The target is a DUF2334 domain-containing protein from a Thorarchaeota archaeon, and the binder is a 90-residue minibinder. Every structure and binding outcome here comes from computation, not experiment.

Target sequence: MSKGIQPVDDGIALLSVHDVCYAYEDDLIALYDDIAELGIKNYTLLVTPFYGMRLAKRIDKAEMFVKFLNSLGLELALHGYYHQSKSGDMDEFRGLAADRVRSRIVSGVSLLQKTFGKRPLGFVPPSWSGPKKMVDICRGAGLRYCVLGDKVYDLQTSSVFGTTASLISDPTHGLEIGEAMIEMEIGGPLQVAFHPRDHTRTQSLELLADLKDRLGYRFMSYSDFISSKG

Starting binder: MAVDYRQGDDRYYIEVEADGRLIIRLRINGNPITAELDRNGDNTLVITVDRDLSEDDVEELVNRVLARVRMAIHLFGLPPIRPTTRVVRR

Co-folded model of the target and the binder:
């Protein structure tokens, strides 16, 4: 009966780097370097293989960047296919029929397997949202987990794990400590979403350092988080 | 240790020489660019160009060269370094 509020010093940070794609390779390399310098070694890369529908920037065209990403020992997850609808809406799956959702997920898994030599472990959709059937579609595609909003779905056990807050960087301003403090006081696991240009945002990097060194948060990938519950 | 690859219309050559220098040669839109870092020296990455660049073009070039330095450091297993940059005209 004691699952309501957890001490801040027992916190779990589910760091993920969103929009991992060829178009942002320079920013992503710099961001990795900064996160590694903070001593944070366990988090998830969310790969969008065909970002912006730009064929010249499809992930398989970036052979050296792929070699770099594979050398990092970090978890890979699929982050949509294009990161947009056909009309350009960044909520890629909003209003998309189930067969089109399945087609994009299956194609994304296949392209990542071909490109990286391994399947992504899970799926986190753009805008953290998708249709009701996305969980079943991801299970049918053989993925370990699917993240929708504040829920992490374990697709092998059908367990669902809640998170308390989502600290999502603003591409323009990054993350602010005041906003983070409110979410941290609620307790429970934090989802911390970084974007490629956050290496240029001092306050975002300072928040990570504070979470790790001052507040004692443990950083985990999504799959490690699920495993910690079993 | 060296890598040589193409990316779109650009070409990248990255080498660590026996004396510890990191050499990067780029060809971007047909323009040759050379960068050199002596990891055992003053930690200045000297980027040499053949033409005058706008301030925005310099910033973009520096970021691209730095990304290649960072990637090389990781892939070649070198100690981390954060160089100062200087752009010079040949």
């Amino acid at each position: 009966m004691s699952k309501g509020i957890q001490p801040v010093d027992d916190g779990i940070a589910l760091l993920s780097v969103h929009d991992v794609c060829y178009a942002y390779e320079d920013d992503l390399i710099a961001l990795y370097d900064d996160i590694a310098e903070l001593g944070i070694k366990n988090y998830t890369l969310l790969v969008t293989p065909f970002y912006g529908m730009r064929l010249a920037k499809r992930i398989d065209k970036a052979e050296m960047f792929v070699k770099f990403l594979n050398s990092l020992g970090l978890e890979l997850a699929l982050h949509g296919y294009y990161h947009q609808s056909k009309s350009g809406d960044m909520d890629e799956f909003r209003g998309l029929a189930a067969d089109r959702v399945r087609s994009r997920i299956v194609s994304g898994v296949s392209l990542l397997q071909k490109t990286f030599g391994k399947r992504p472990l899970g799926f986190v959709p753009p805008s953290w949202s998708g249709p009701k059937k996305m969980v079943d579609i991801c299970r049918g595609a053989g993925l370990r987990y699917c993240v929708l909003g504040d829920k992490v779905y374990d697709l092998q056990t059908s367990s669902v794990f809640g998170t308390t807050a989502s600290l999502i960087s603003d591409p323009t301003h990054g993350l602010e400590i005041g906003e983070a403090m409110i979410e941290m006081e609620i307790g429970g696991p934090l989802q911390v979403a970084f974007h490629p240009r956050d290496h240029t945002r001092t306050q975002s990097l300072e928040l990570l350092a504070d979470l790790k060194d001052r507040l004692g948060y443990r950083f985990m990938s999504y799959s490690d988080f699920i495993s910690s519950k079993g | 240790m060296a890598v040589d690859y193409r990316q779109g219309d650009d070409r990248y050559y990255i080498e660590v020489e026996a004396d510890g220098r990191l050499i990067i040669r780029l060809r971007i839109n047909g323009n040759p660019i050379t960068a050199e870092l002596d990891r055992n020296g003053d930690n200045t990455l000297v980027i040499t160009v053949d033409r005058d660049l706008s301030e925005d073009d310099v910033e973009e070039l520096v970021n691209r060269v730095l990304a290649r330095v960072r990637m090389a450091i990781h892939l070649f297993g070198l100690p981390p370094i954060r160089p100062t940059t200087r752009v010079v005209r040949r």

The site is mostly helical. It includes an acidic stretch (Glu25, Asp26, Asp33, Asp34, Glu37) and a largely nonpolar patch (Ile29, Tyr32, Met64, Phe68, Leu72), with Ser71 alongside.

At the start, Val3 and Tyr5 on the binder's first strand rest on target Met64, while Gln7 reaches target Tyr22 and Glu25. The binder's first helix supplies Ala67, Arg68, Arg70, Met71 and His74, and a loop supplies Arg82. Each mutant is compared with the working design, the best so far, and replacements always refer to the binder.

What does Q7H/M71F do to the starting design?

Result: The mutant is expected to be a much weaker binder, and both replacements are dropped. Binder Gln7 had packed against target Tyr22 and hydrogen-bonded to Glu25, while binder Met71 lay against target Ile29, Met64 and Phe68. Rigid rings may fit poorly where these flexible chains sat, but the mutant cannot be placed reliably on the target, and neither replacement can be singled out.

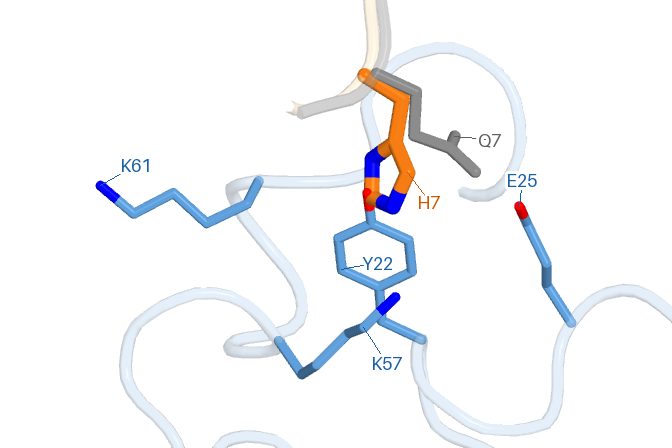
Q7H, laid onto the earlier design's pose near target Tyr22 and Glu25, with the old side chain gray, the new one orange and target residues blue. Each close-up shows one of several predicted models, with close polar atoms joined by dashes; some don't hold up in repeat predictions, and the text doesn't count them.

How does R82T, in the binder's loop, affect the complex?

Result: It is predicted to destabilize the complex greatly, so Arg82 stays. The arginine forms salt bridges with target Asp33, Asp34 and Glu37, whereas threonine makes no lasting contact. Binder Gln7 gains backbone hydrogen bonds elsewhere, but the short, neutral threonine presumably leaves too much of the acidic cluster without a partner.

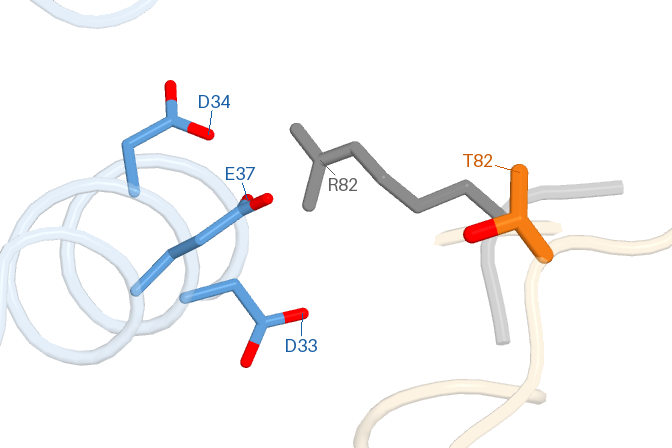
R82T beside target Asp33, Asp34 and Glu37.

What follows from R64Q/R68Q on the binder's helix?

Result: A weaker binder is expected, and the working design is unchanged. Binder position 64 only grazes target Asp26, before and after. Binder Arg68, however, trades salt bridges with target Glu25 and Asp26 for a hydrogen bond to Glu25, and binder Arg82 loses its bridge to Asp33. Lost charge pairing is a likely cause, though the replacements are not tested separately.

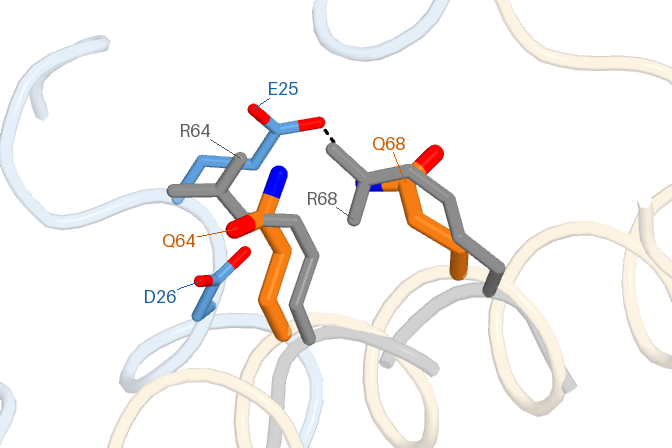
R64Q and R68Q with target Glu25 and Asp26.

How does the helix respond to R64Y/L75M?

Result: This pair is predicted to destabilize the complex severely and is set aside. Binder Arg64 had only brushed target Asp26, and binder Leu75 had lightly touched target Met64, Lys67, Phe68 and Ser71. The mutant has no dependable pose, and those faint contacts do not explain so large a loss.

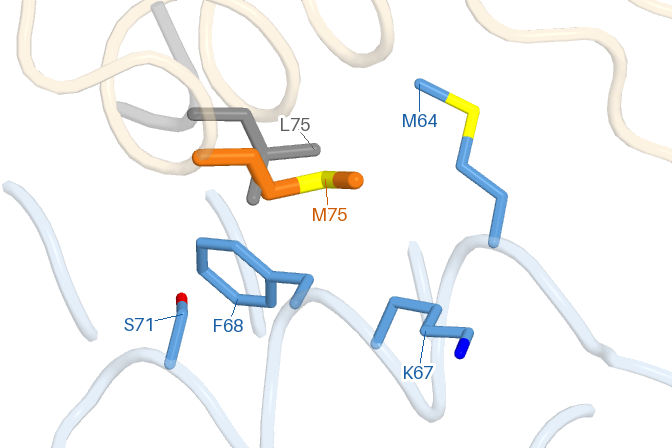
L75M near target Met64, Lys67, Phe68 and Ser71.

What happens with H74Q, also on the helix?

Result: The mutant is expected to be a stronger binder and becomes the working design. Histidine packed against target Tyr32, Phe68 and Leu72 and hydrogen-bonded to Ser71. Glutamine gives up Tyr32 but keeps the rest, and it adds packing on Ser71 and a hydrogen bond to that residue's backbone. A flexible, neutral amide seems well suited to this polar spot at the edge of the nonpolar patch.

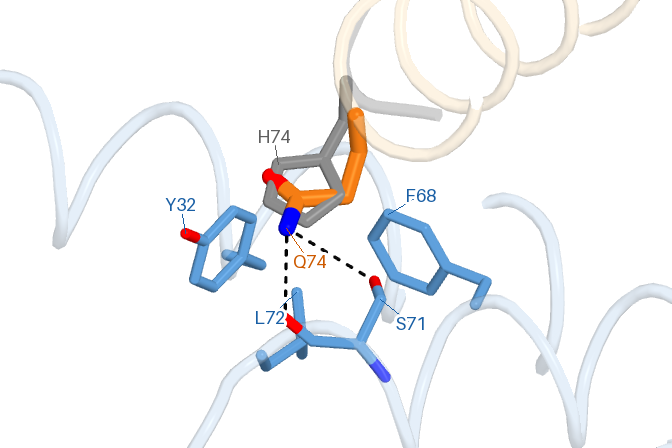
H74Q among target Tyr32, Phe68, Ser71 and Leu72.

What is the effect of R64Y/R68T/R82M?

Result: A far weaker binder is expected, and none of the three is kept. In the working design, binder Arg64 now pairs with target Asp26, Arg68 with Glu25 and Asp26, and Arg82 with Asp33 and Asp34. The mutant finds no convincing position on the target, plausibly because all of these positive charges disappear together.

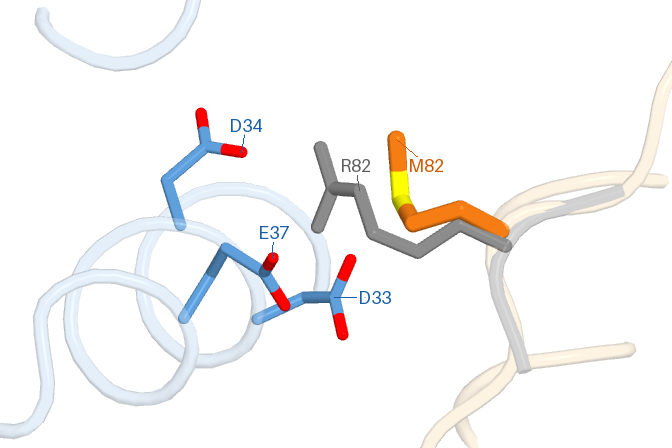
R82M, laid onto the earlier design's pose beside target Asp33, Asp34 and Glu37.

How does R68K/R70Y compare with the working design?

Result: It is predicted to destabilize the complex strongly, and both arginines remain. Binder Lys68 keeps the salt bridge to target Asp26 but loses Glu25. Binder Arg70 had lain along target Ile29, Ala30 and Asp33, pairing with the last, while tyrosine merely packs on Asp33. Binder Met71 also shifts from target Met64 to Ile29. Both replacements reduce charge pairing, so either could contribute.

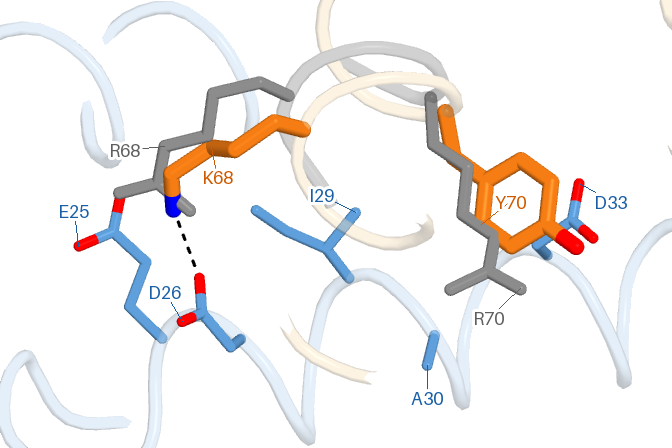
R68K and R70Y with target Glu25, Asp26, Ile29, Ala30 and Asp33.

What comes of Y5M/Q74H, spanning strand and helix?

Result: The mutant is expected to be a much weaker binder and is discarded. Binder Met5 touches target Glu63 and Lys67 as well as Met64, but binder Val3 loses Met64, and binder Arg70 loses target Ile29 and Ala30. His74 regains target Tyr32 while surrendering the bond to the Ser71 backbone. Undoing H74Q probably explains part of the loss, and Y5M may add to it.

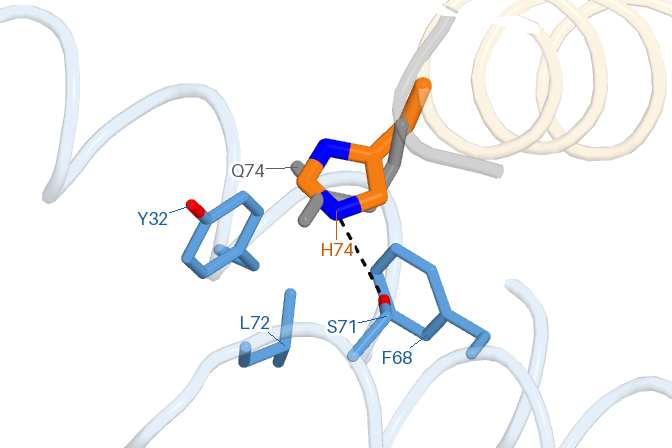
Q74H among target Tyr32, Phe68, Ser71 and Leu72.

How does V3I/R64K/R70K fare?

Result: The combination is predicted to stabilize the complex, and all three replacements enter the working design. Binder Ile3 still rests on target Met64, and binder Lys64 still pairs with Asp26. Lys70 packs on target Ile29 and Asp33 but lacks arginine's salt bridge and its contact with Ala30. Meanwhile, binder Arg82 gains a bridge to target Glu37. These conservative swaps preserve charge and nonpolar character, but the contacts do not clearly account for the gain.

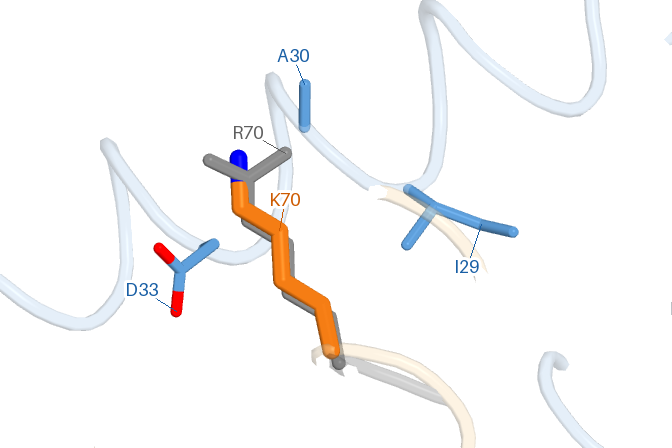
R70K against target Ile29, Ala30 and Asp33.

What does R82E do in the loop?

Result: A much weaker binder is expected, so arginine is retained. The salt bridges to target Asp33, Asp34 and Glu37 vanish, and the new glutamate sits close to Asp33. Repulsion between like charges probably compounds the loss of attraction.

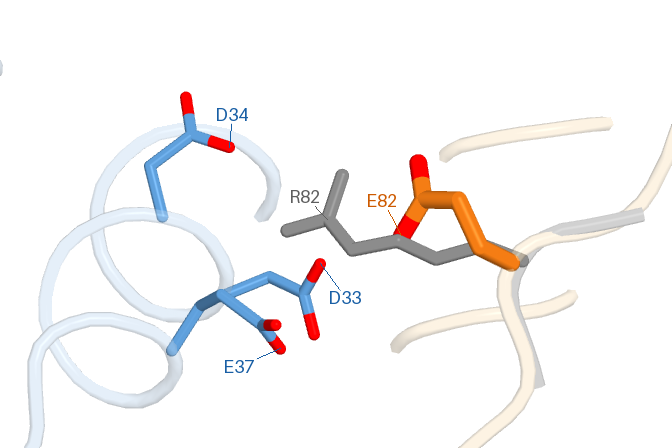
R82E facing target Asp33, Asp34 and Glu37.

Where does K64Y/K70F/R82N leave the complex?

Result: The trio is predicted to destabilize it greatly and is not carried forward. Binder Lys64 had paired with target Asp26, Lys70 had packed on Ile29 and Asp33, and Arg82 had engaged Asp33, Asp34 and Glu37. No trustworthy pose emerges. Neutral side chains likely complement this acidic face poorly, although the share of each is unknown.

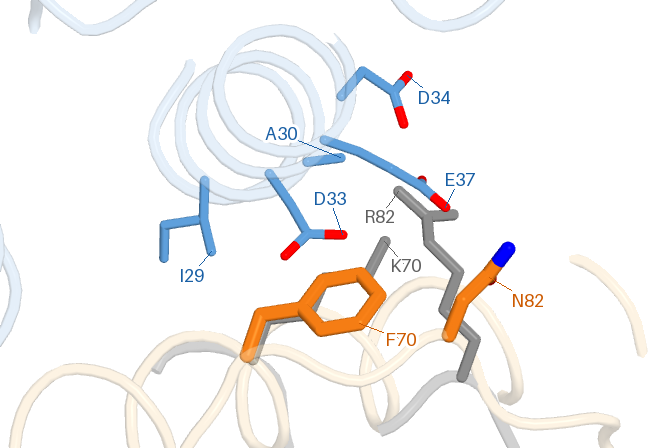
K70F and R82N near target Ile29, Ala30, Asp33, Asp34 and Glu37.

What is the outcome of K70R/Q74R on the helix?

Result: This mutant is expected to be a far weaker binder, and the working design stands. Binder Arg70 recovers target Ala30 and the salt bridge to Asp33, and Arg74 keeps glutamine's hydrogen bonds to Ser71. Elsewhere, binder Gln7 loses its bond to target Glu25, and binder Ala67 loses Ile29. The local contacts do not explain the drop. Since earlier working designs carried Arg70, a bulky charge at binder position 74 is the likelier suspect, though it is not tested alone.

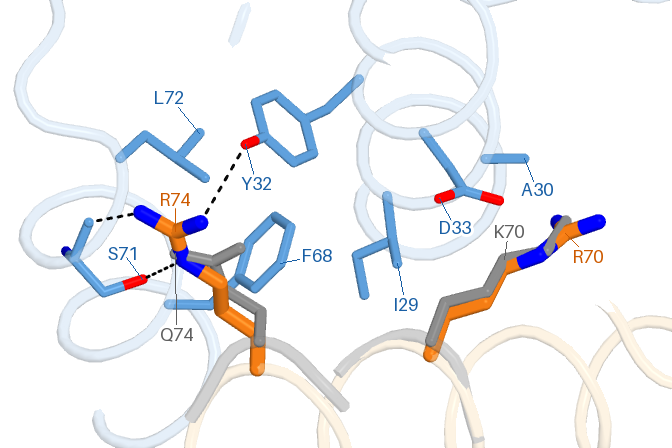
K70R and Q74R with target Ile29, Ala30, Asp33, Phe68, Ser71 and Leu72.

How does K64P affect the interface?

Result: It is predicted to destabilize the complex, and lysine stays. The salt bridge to target Asp26 dwindles to a glancing contact, and binder Arg82 loses its bridge to Glu37. Proline offers Asp26 no polar partner and, lacking a backbone NH, may also strain the binder's helix.

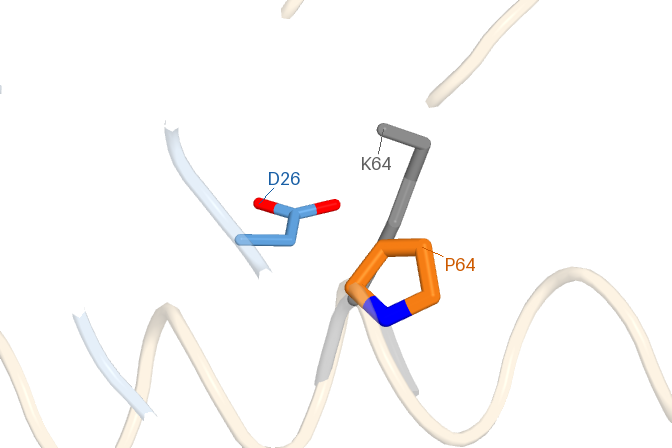
K64P beside target Asp26.

What about K64H/I81R, in helix and loop?

Result: A stronger binder is expected, and both replacements join the working design. Binder His64 hydrogen-bonds to target Asp26 and packs against it, in place of lysine's salt bridge. Binder Arg68, Met71 and Arg82 gain packing on target Glu25, Ile29 and Asp34, respectively. Binder position 81 makes no lasting contact either way, although arginine there might help through longer-range attraction to the acidic face. Neither replacement can take the credit alone.

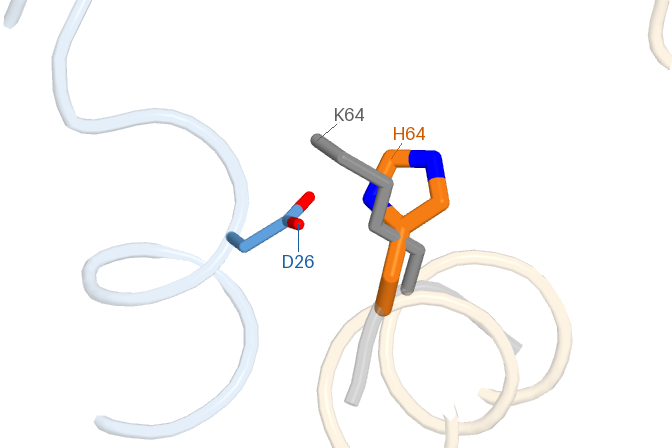
K64H beside target Asp26.

What does Y5K/L75I/R82K produce?

Result: The mutant is predicted to destabilize the complex sharply and is rejected. Binder Ile75 keeps leucine's contacts with target Met64, Lys67 and Phe68. However, Lys5 lets go of target Met64, and Lys82 holds none of arginine's acidic partners. This suggests that positive charge alone is insufficient at binder position 82, where arginine's broad guanidinium group can span neighbouring carboxylates, but the lost tyrosine may matter too.

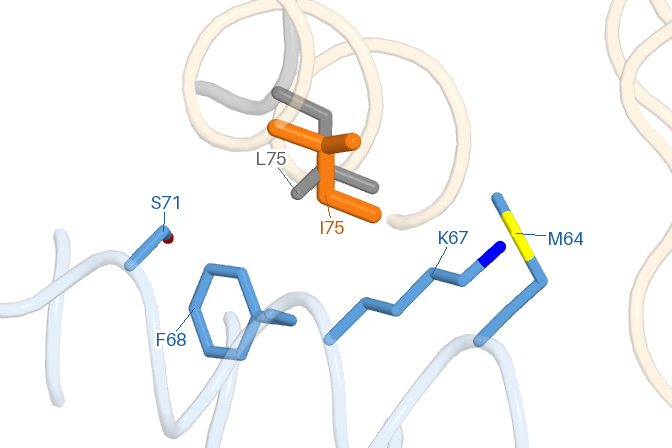
L75I against target Met64, Lys67, Phe68 and Ser71.

The best design overall is the K64H/I81R mutant, which differs from the start by V3I/R64H/R70K/H74Q/I81R. It is expected to be a much stronger binder than the starting design, and its interface is predicted with confidence.

Final binder: MAIDYRQGDDRYYIEVEADGRLIIRLRINGNPITAELDRNGDNTLVITVDRDLSEDDVEELVNHVLARVKMAIQLFGLPPRRPTTRVVRR

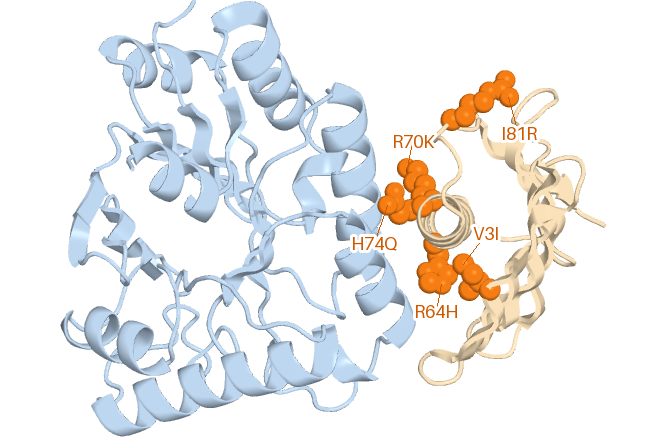
The whole final complex, with the target pale blue, the binder pale orange and side chains that differ from the start as orange spheres.

The predictions favor a binder that meets the target's acidic stretch with well-placed positive side chains. The clearest case is binder Arg82, facing target Asp33, Asp34 and Glu37. Arg68 serves target Glu25 and Asp26, and lysine or arginine at binder position 70 lies along Ile29 and Asp33. Binder position 64 appears to need a polar partner for Asp26, whether histidine, lysine or arginine.

Over the nonpolar patch, the favored design places binder Ile3 and Tyr5 on target Met64, and binder Met71 and Leu75 on Met64 and Phe68, though none of these positions is tested alone. Neutral amides suit the edges, with binder Gln74 bonding to target Ser71 and binder Gln7 to Glu25.

The predictions argue most directly against threonine or glutamate at binder position 82 and proline at 64. With less certainty, since these come only in combination, they also disfavor other replacements of Arg82 or Arg68, tyrosine at 64, aromatic rings at 70 or 71, arginine at 74 and the loss of Tyr5.